Side-chain changes in an antibody Fv modelled against an enterococcal transcriptional regulator

The target was a UvrC-family transcriptional regulator from Enterococcus faecalis, possibly a single domain of it: MVARKKYDHFGIEIGRWNRDNVVNKIECDCGQLANKVRGKHEFFECADCGRCYHKERGEYVIKKTI

The starting Fv, numbered sequentially along each chain, was: VH: QVQLQESGPGLVKPSETLSLTCTVSGGSVNDPYFHWGWIRQPPGKGLEWIGSIDHSGSTNYNPSLKSRVTISVDTSKNQFSLKMNSMTAADTAVYYCARIQWTLYLEDGLYVSAWFRYWGQGTLVTVSS VL: QSALTQPPSVSGAPGQRVAISCTGSSANIGEATSVHWYQQLPRTAPKLLIYGAEIRASGVPDRFSGSQSGTSASLVITGLQPEDEADYFCQSVDINTLALVFGTGTKVTVL

Folding the sequences together gives this model.
């Protein structure tokens, strides 16, 4: 299983050296970035393909919006 | 990459119906993640959203125009279309088609967002007697 | 539907900072919504500049930034360049009608 890449607010990949940084962006299944939605808890949105994600039990789950 | 192209007549007589088509390439109107919309801009003025449609044919219209607007989708041609009845001189504008990302999320409080990622080049429609 | 309110024009010399306000109501700018920004160069279609209040679209220079607080949003251009001379529109969704609402537009002039 390949772990989903995560990035902080400055776009720096989160790894073992900065594992405490707040996740602001995640790798989208389309290969672009999904950005954290302002003011929502662990909800991410990709402007390139339209996918949305919510972090559930340590994993980013695709959410269909209405 | 997604491209949108408006087509239709540039001149419409008062009281007649405007009919425009947007042809999509590099993407699909049947994509469930996007909506497809129409926006207009009178010369020298601001932008006004007209309405949108999704892959299933579900529509959302500007309340001020709803009574005379119909938007449809033709998945076999990868197109969506605008009809606007009872045109007047006030409807003279550049008409744009666009792809809309629409997000409605309820699980952590209400969140509603929509923006226009890709736009057509626009087509001028003049309403003149 | 009421448009979002923007100043009709702002101006600045090259290298200066300009800010464009976008004012709405709790129905269209608030915790349940995000403001988006478009740049429209003369005789061209609008281009997405900022979405989600603060996120730059791909290819947009760092000198463009957005923010949102209360019932207002702001677009700031630092290091103003001649090519930034354009019309700028904010846009959001009205949560009661689900209508997409544009701002009145701001012309940025580079002196």

All structures and effects described here were computed, and none rests on a binding measurement.

The first step made two changes in CDR-H3, VH Q101N and VH R117L. The glutamine had hydrogen-bonded to the backbone of target C46 and rested on G50, while the arginine only grazed target A47 and D48. The pair was predicted to bind more tightly, and both changes were kept. The shorter amide bonded to the backbone of target A47 instead, and the leucine stayed marginal. Either could have supplied the gain.

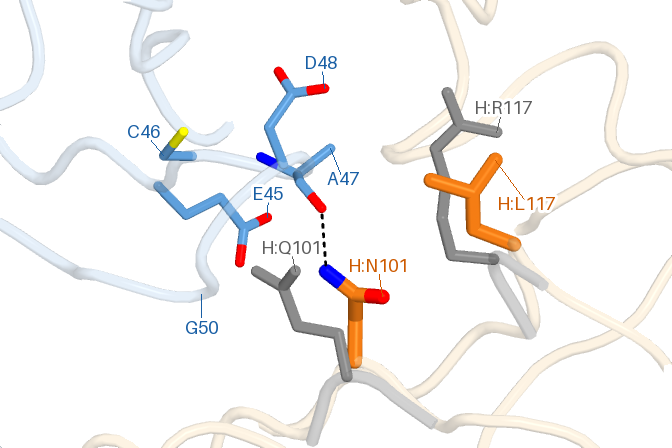
VH Q101N and R117L near target C46, A47, D48 and G50, with old side chains in gray, new ones in orange and target residues in blue. These views use one predicted model apiece and draw its polar contacts as dashes; the text goes by what most predictions agree on, which may be fewer bonds.

Next, VH Y105F removed the hydroxyl from a CDR-H3 ring lying against target F43. Predicted binding was essentially unchanged, and the tyrosine stayed. The phenylalanine still met target F43 and also reached K63, suggesting that the hydroxyl contributed little.

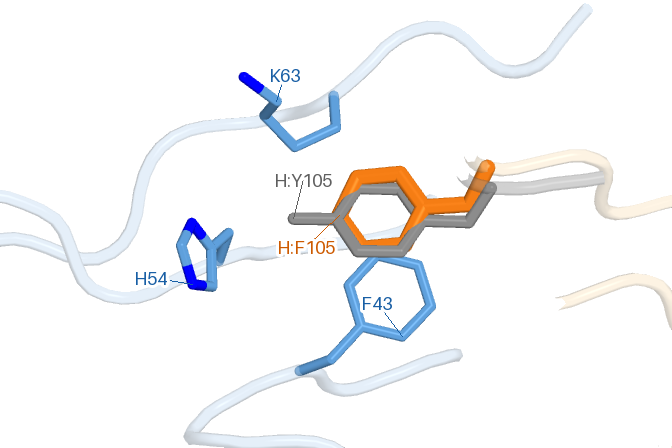
VH Y105F with target F43, H54 and K63.

VH L117V was then combined with VL E31R in CDR-L1. The old residues had only brushed target A47 and K40, respectively. The calculation strongly disfavored this design and could not place it reliably on the target. A positive charge near target K40 may have been repulsive, but without a dependable structure neither change could be blamed.

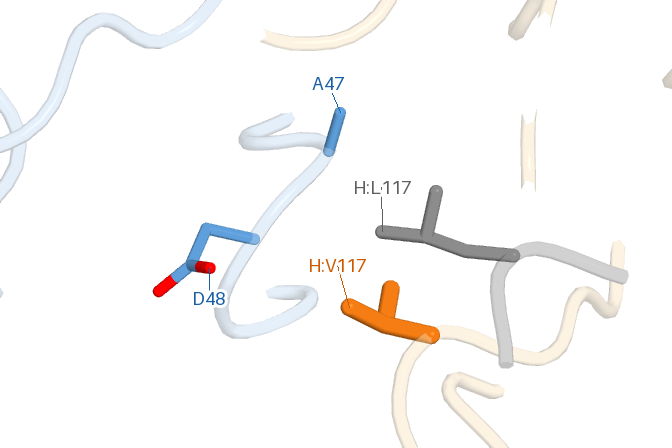
VH L117V with target A47 and D48.

In CDR-H1, VH F34L replaced a ring that sat against target C49 and G50. This variant was predicted to bind more tightly and became the best design so far. The leucine touched only target C49, but VH Y33 gained contact with target I62, and VH R99 formed a salt bridge and a hydrogen bond with target D48. VH N101 lost its bond to target A47. The smaller side chain may have let neighbouring residues settle around this target loop.

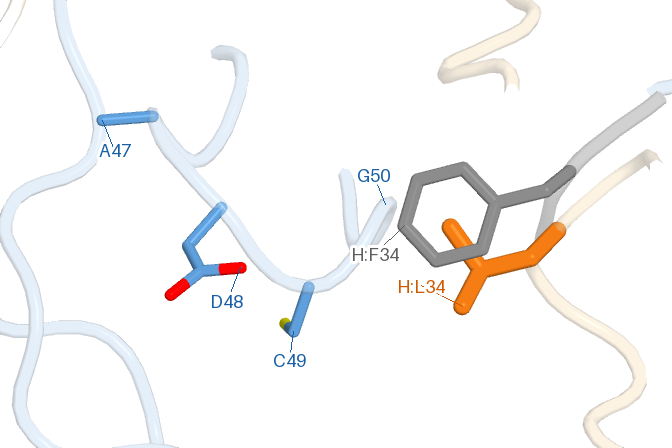
VH F34L with target A47, D48, C49 and G50.

The following step paired VH T103N with VH Y105G in CDR-H3. The threonine had lain against target F43 and C52 and hydrogen-bonded to E45, and the tyrosine had also covered target F43. Binding was predicted to be much weaker. The asparagine kept the contacts with target E45 and C52, but the glycine scarcely reached F43. Uncovering that aromatic surface was a plausible cost, as was the flexibility glycine adds to a loop.

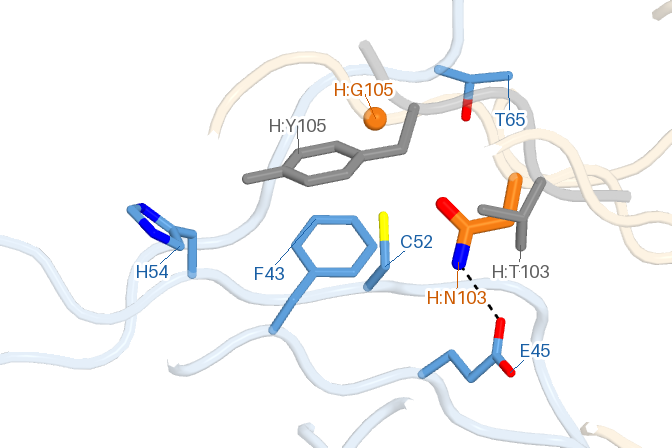
VH T103N and Y105G with target F43, E45, C52 and H54.

VH T103I, made alone, put a hydrocarbon side chain in place of the same threonine and its hydrogen bond to target E45. It was strongly disfavored by the calculation. The isoleucine fitted against target F43, E45, C52 and T65, but could donate no hydrogen bond. Covering a carboxylate while taking away its partner is usually costly, and probably outweighed the added packing here.

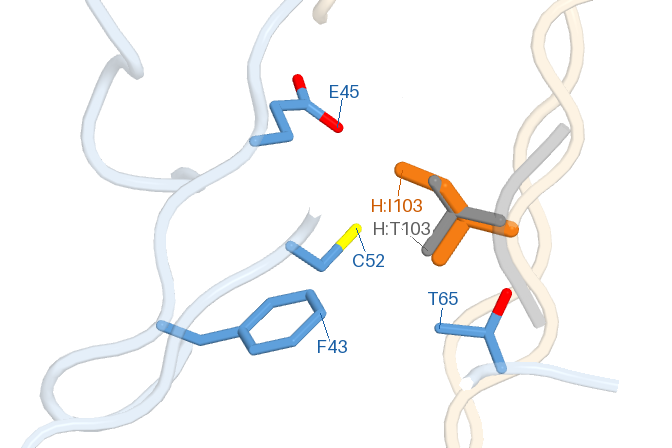
VH T103I with target F43, E45, C52 and T65.

Further along CDR-H3, VH W115N replaced a tryptophan that by now only skimmed target E45, C46 and A47. The variant was predicted to bind more weakly. The asparagine made no lasting target contact, and the salt bridge from VH R99 to target D48 was lost. A large side chain may have been needed to fill this space or support the loop.

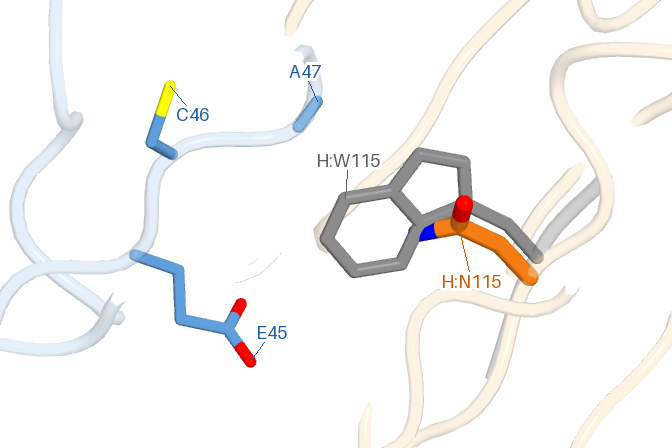
VH W115N with target E45, C46 and A47.

VH S113F in CDR-H3 came together with VL E54Q in CDR-L2. The serine had been just within reach of target E45, and the glutamate of target R38. The calculation disfavored the combination. The phenylalanine lay against target V37 and K40, and the glutamine against R38, while bonds from VH R99 and N101 to target D48 were lost. The extra bulk may have shifted the Fv, or removing a negative charge near an arginine may have hurt.

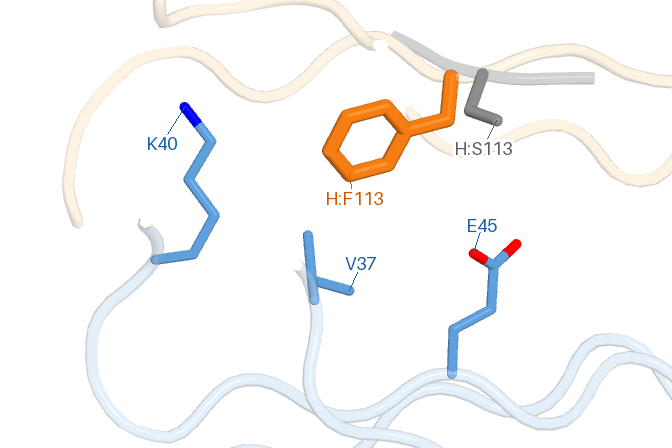
VH S113F with target V37, K40 and E45.

VH T103H and VH L104G altered adjacent CDR-H3 residues, the threonine bonded to target E45 and a leucine resting on target I66. Weaker binding was predicted. The histidine touched target E45 and C52 without a hydrogen bond and no longer met F43. The glycine formed a backbone hydrogen bond with target I66, which apparently did not make up for the lost side-chain contacts.

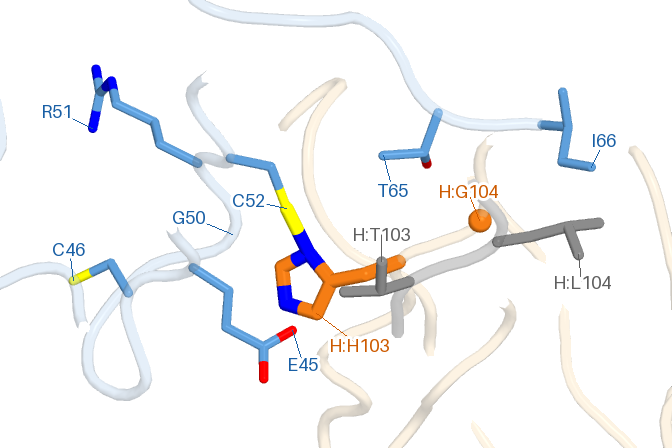
VH T103H and L104G with target E45, C52, T65 and I66.

Another step shortened two tyrosines, through VH Y105S and the framework change VL Y51V. The former had covered target F43, and the latter had hydrogen-bonded to target N35 while lying against A47. This design was predicted to bind far more weakly. The serine still touched target F43 and the valine A47, but the bond to N35 was gone. Losing that bond, or the broad surface of either ring, could have accounted for the result.

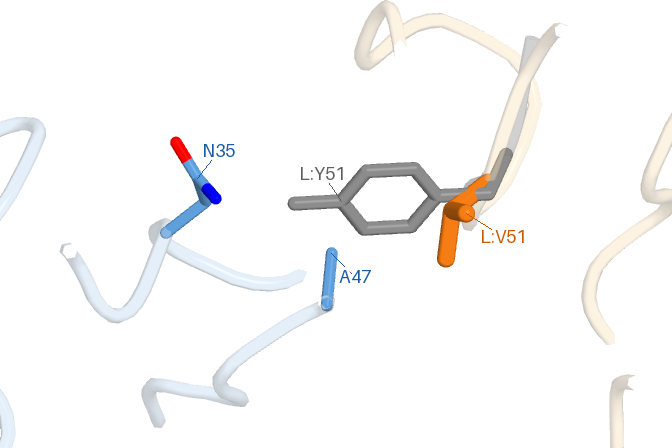
VL Y51V with target N35 and A47.

At the end of CDR-H3, VH Y118W exchanged a tyrosine that hydrogen-bonded to target D48 for a larger ring. The change was disfavored by the calculation. The tryptophan found no stable contact, and VH R99 and N101 also lost bonds to target D48. The tyrosine hydroxyl had probably helped to anchor this acidic residue.

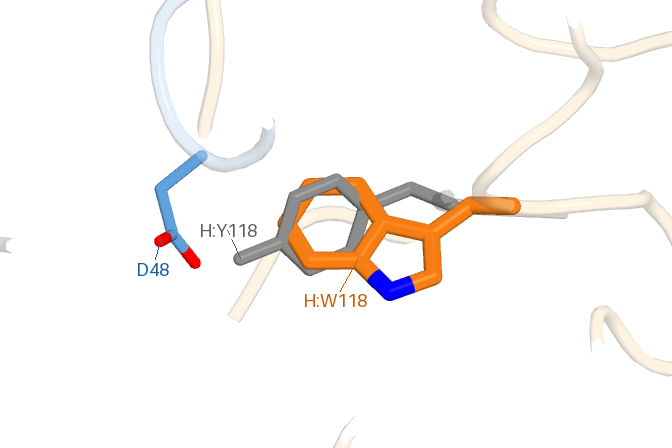
VH Y118W with target D48.

VH W115R introduced a positive charge where the tryptophan lightly touched target E45, C46 and A47. The calculation showed no clear preference, so the tryptophan was retained. The arginine hydrogen-bonded to the backbone of target C46 and A47. Unlike asparagine, it was long enough to engage the target, which may have offset the loss of the ring.

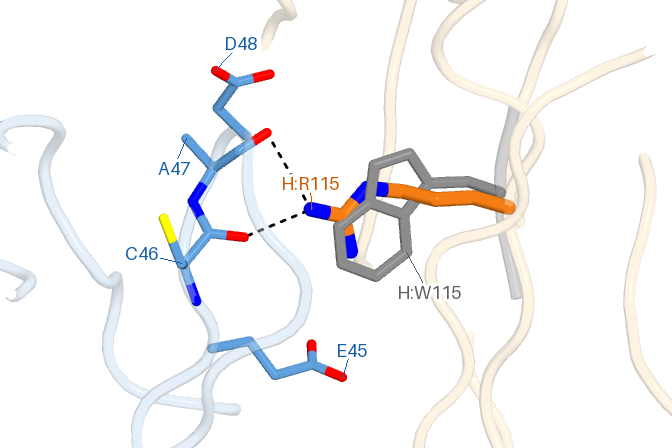
VH W115R with target E45, C46, A47 and D48.

VH Y33V in CDR-H1 was then tried with VH Y105H. The first tyrosine had spanned target G50, R51 and I62, and the second had lain on target F43. Much weaker binding was predicted. The histidine remained on target F43, whereas the valine left all its former partners and only grazed T65. The contacts pointed to VH position 33, although the more polar histidine may have shared responsibility.

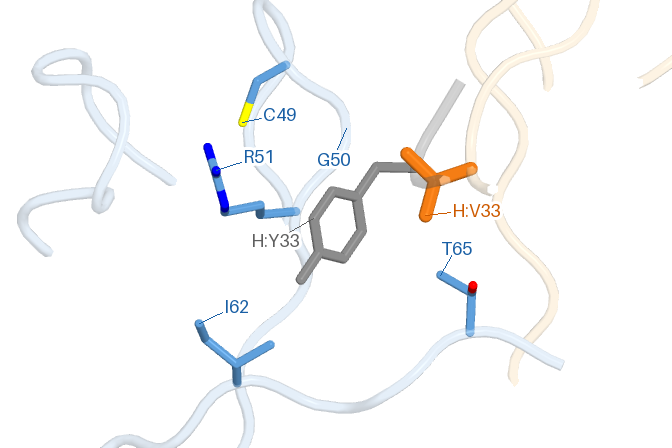
VH Y33V with target G50, R51, I62 and T65.

VH Y33L and VH Y118N replaced that same CDR-H1 tyrosine and the one bonded to target D48. The calculation heavily disfavored this pair. The leucine met target R51 and K64 but not G50 or I62, and the asparagine held no target contact. Both side chains seemed too short to do the work of tyrosine, though their effects could not be separated.

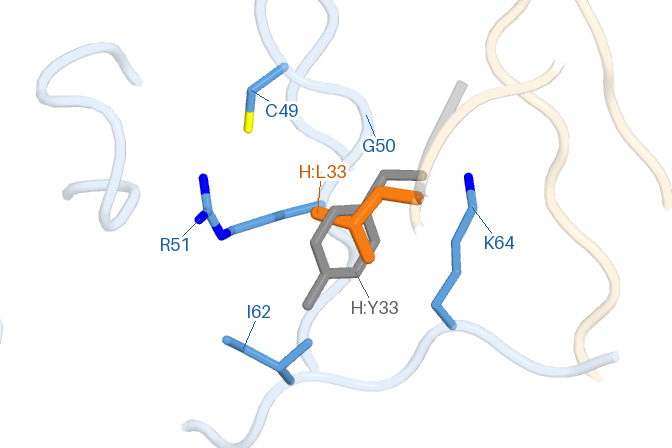
VH Y33L with target G50, R51, I62 and K64.

VH W102V and VH W115V removed both CDR-H3 tryptophans, one hydrogen-bonded to the backbone of target I66 and the other loosely touching target E45, C46 and A47. The design was predicted to bind much more weakly. VH V102 bonded through its backbone to target T65, but VH V115 lost touch with the target, and VH Y111 lost a hydrogen bond to target E45. Small branched residues probably left gaps at one or both sites.

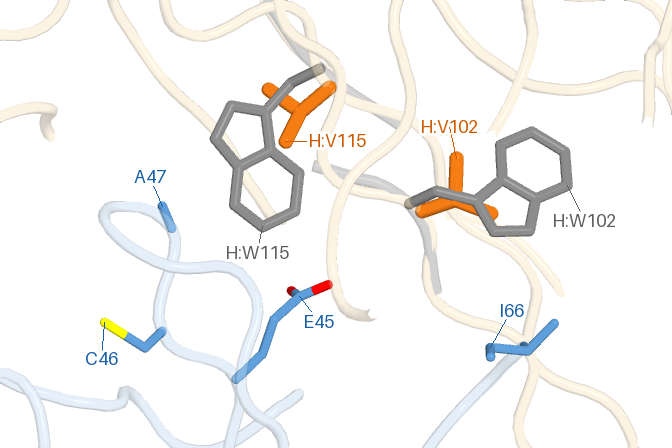
VH W102V and W115V with target E45, C46, A47 and I66.

VH L104I, at the leucine against target I66, was combined with VH W115R, at the tryptophan beside target E45. The combination was strongly disfavored by the calculation. Yet the isoleucine still met target I66, and the arginine formed a salt bridge with E45, so their contacts did not explain the outcome. Because VH W115R alone had been neutral, the isoleucine or the pairing was implicated, perhaps because branching near the backbone strained the loop.

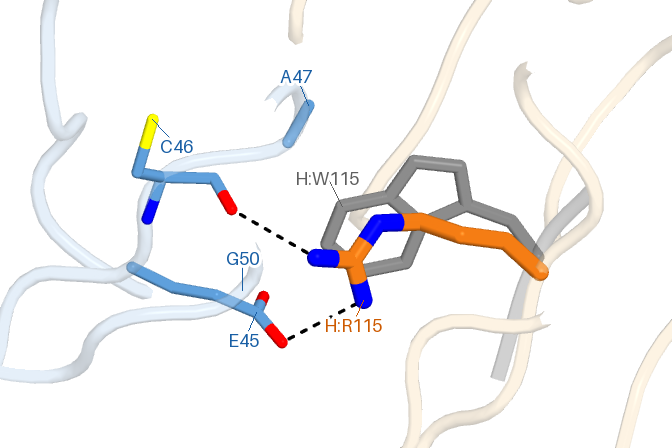
VH W115R with target E45, C46, A47 and G50.

VH L106E in CDR-H3 and VL E54D changed a leucine with no persistent target contact and the glutamate at the fringe of target R38. Predicted binding stayed about level, and neither change was kept. Neither new residue engaged the target, which was consistent with both positions being peripheral.

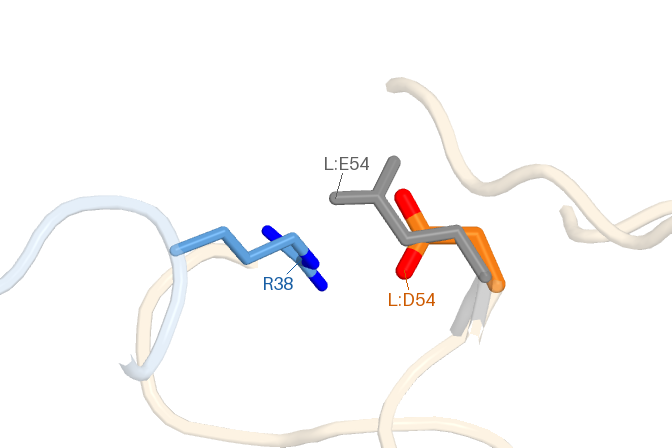
VL E54D with target R38.

VH T103I was next paired with VH W115Y. The threonine had touched target F43 and C52 and bonded to E45, which the tryptophan only grazed. This design was predicted to bind more tightly, and both changes were kept. The isoleucine again fitted against target F43, E45, C52 and T65, but now the tyrosine hydrogen-bonded to E45 and lay against both it and A47. It probably replaced the polar partner that the isoleucine removed. The tyrosine rescued a change disfavored on its own, but was never tried alone, so any benefit from the isoleucine remained uncertain. The salt bridge from VH R99 to target D48 was absent, as in many disfavored designs, so its loss was a poor guide to outcome.

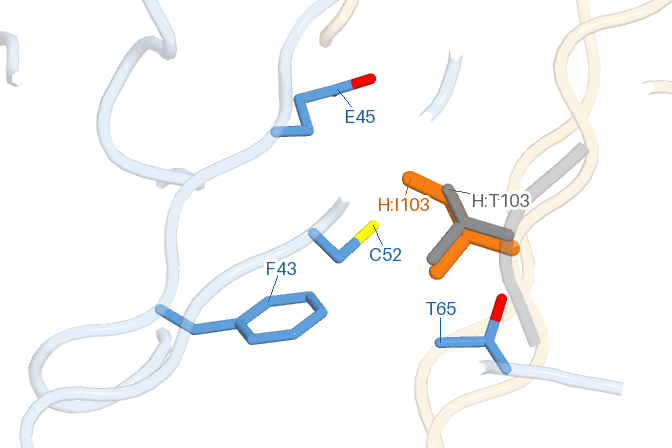
VH T103I with target F43, E45, C52 and T65.

This was the best design overall. It carried VH F34L, Q101N, T103I, W115Y and R117L, had a confidently modelled interface, and was predicted to bind far more tightly than the starting Fv.

Its sequence was: VH: QVQLQESGPGLVKPSETLSLTCTVSGGSVNDPYLHWGWIRQPPGKGLEWIGSIDHSGSTNYNPSLKSRVTISVDTSKNQFSLKMNSMTAADTAVYYCARINWILYLEDGLYVSAYFLYWGQGTLVTVSS VL: QSALTQPPSVSGAPGQRVAISCTGSSANIGEATSVHWYQQLPRTAPKLLIYGAEIRASGVPDRFSGSQSGTSASLVITGLQPEDEADYFCQSVDINTLALVFGTGTKVTVL

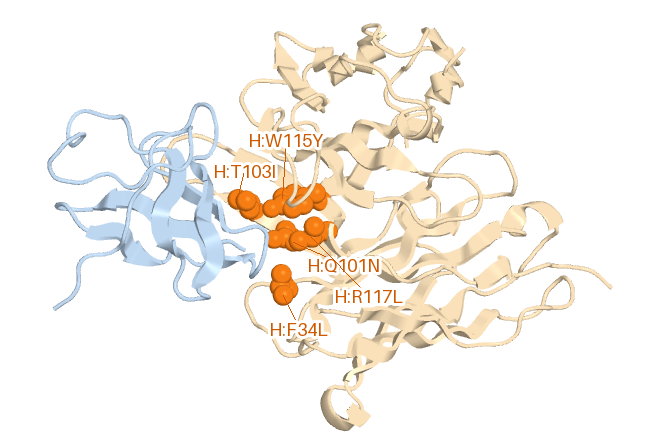
The final complex, with the target in pale blue, the Fv in pale orange and side chains differing from the start as orange spheres.

Taken together, the predictions favored a binder that covered the target strands around F43 and C52 while giving E45 a hydrogen-bond partner. Threonine at VH 103 could do both, and isoleucine was favored there only with tyrosine at VH 115. That position suited a large side chain, whether tyrosine, tryptophan or arginine, while VH 105 accepted either tyrosine or phenylalanine against target F43. Along target A47 to G50, the calculation preferred leucine to phenylalanine at VH 34 and tyrosine to tryptophan at VH 118, with VH R99 and N101 bonding to the target backbone.

The predictions also supported keeping VH Y33 against target G50 and R51, VH W102 and L104 near the target's C-terminal residues, and VL Y51 at target N35, although these were altered only in paired changes. The contacts of VH E107 with target K63, and of VH D108, L110 and Y111 around target K40, were never tested directly. The calculation generally disfavored shrinking the interface aromatics other than VH F34 to small or aliphatic residues, and covering target E45 without supplying a hydrogen-bond donor. Added contacts, even a salt bridge, did not by themselves ensure tighter predicted binding.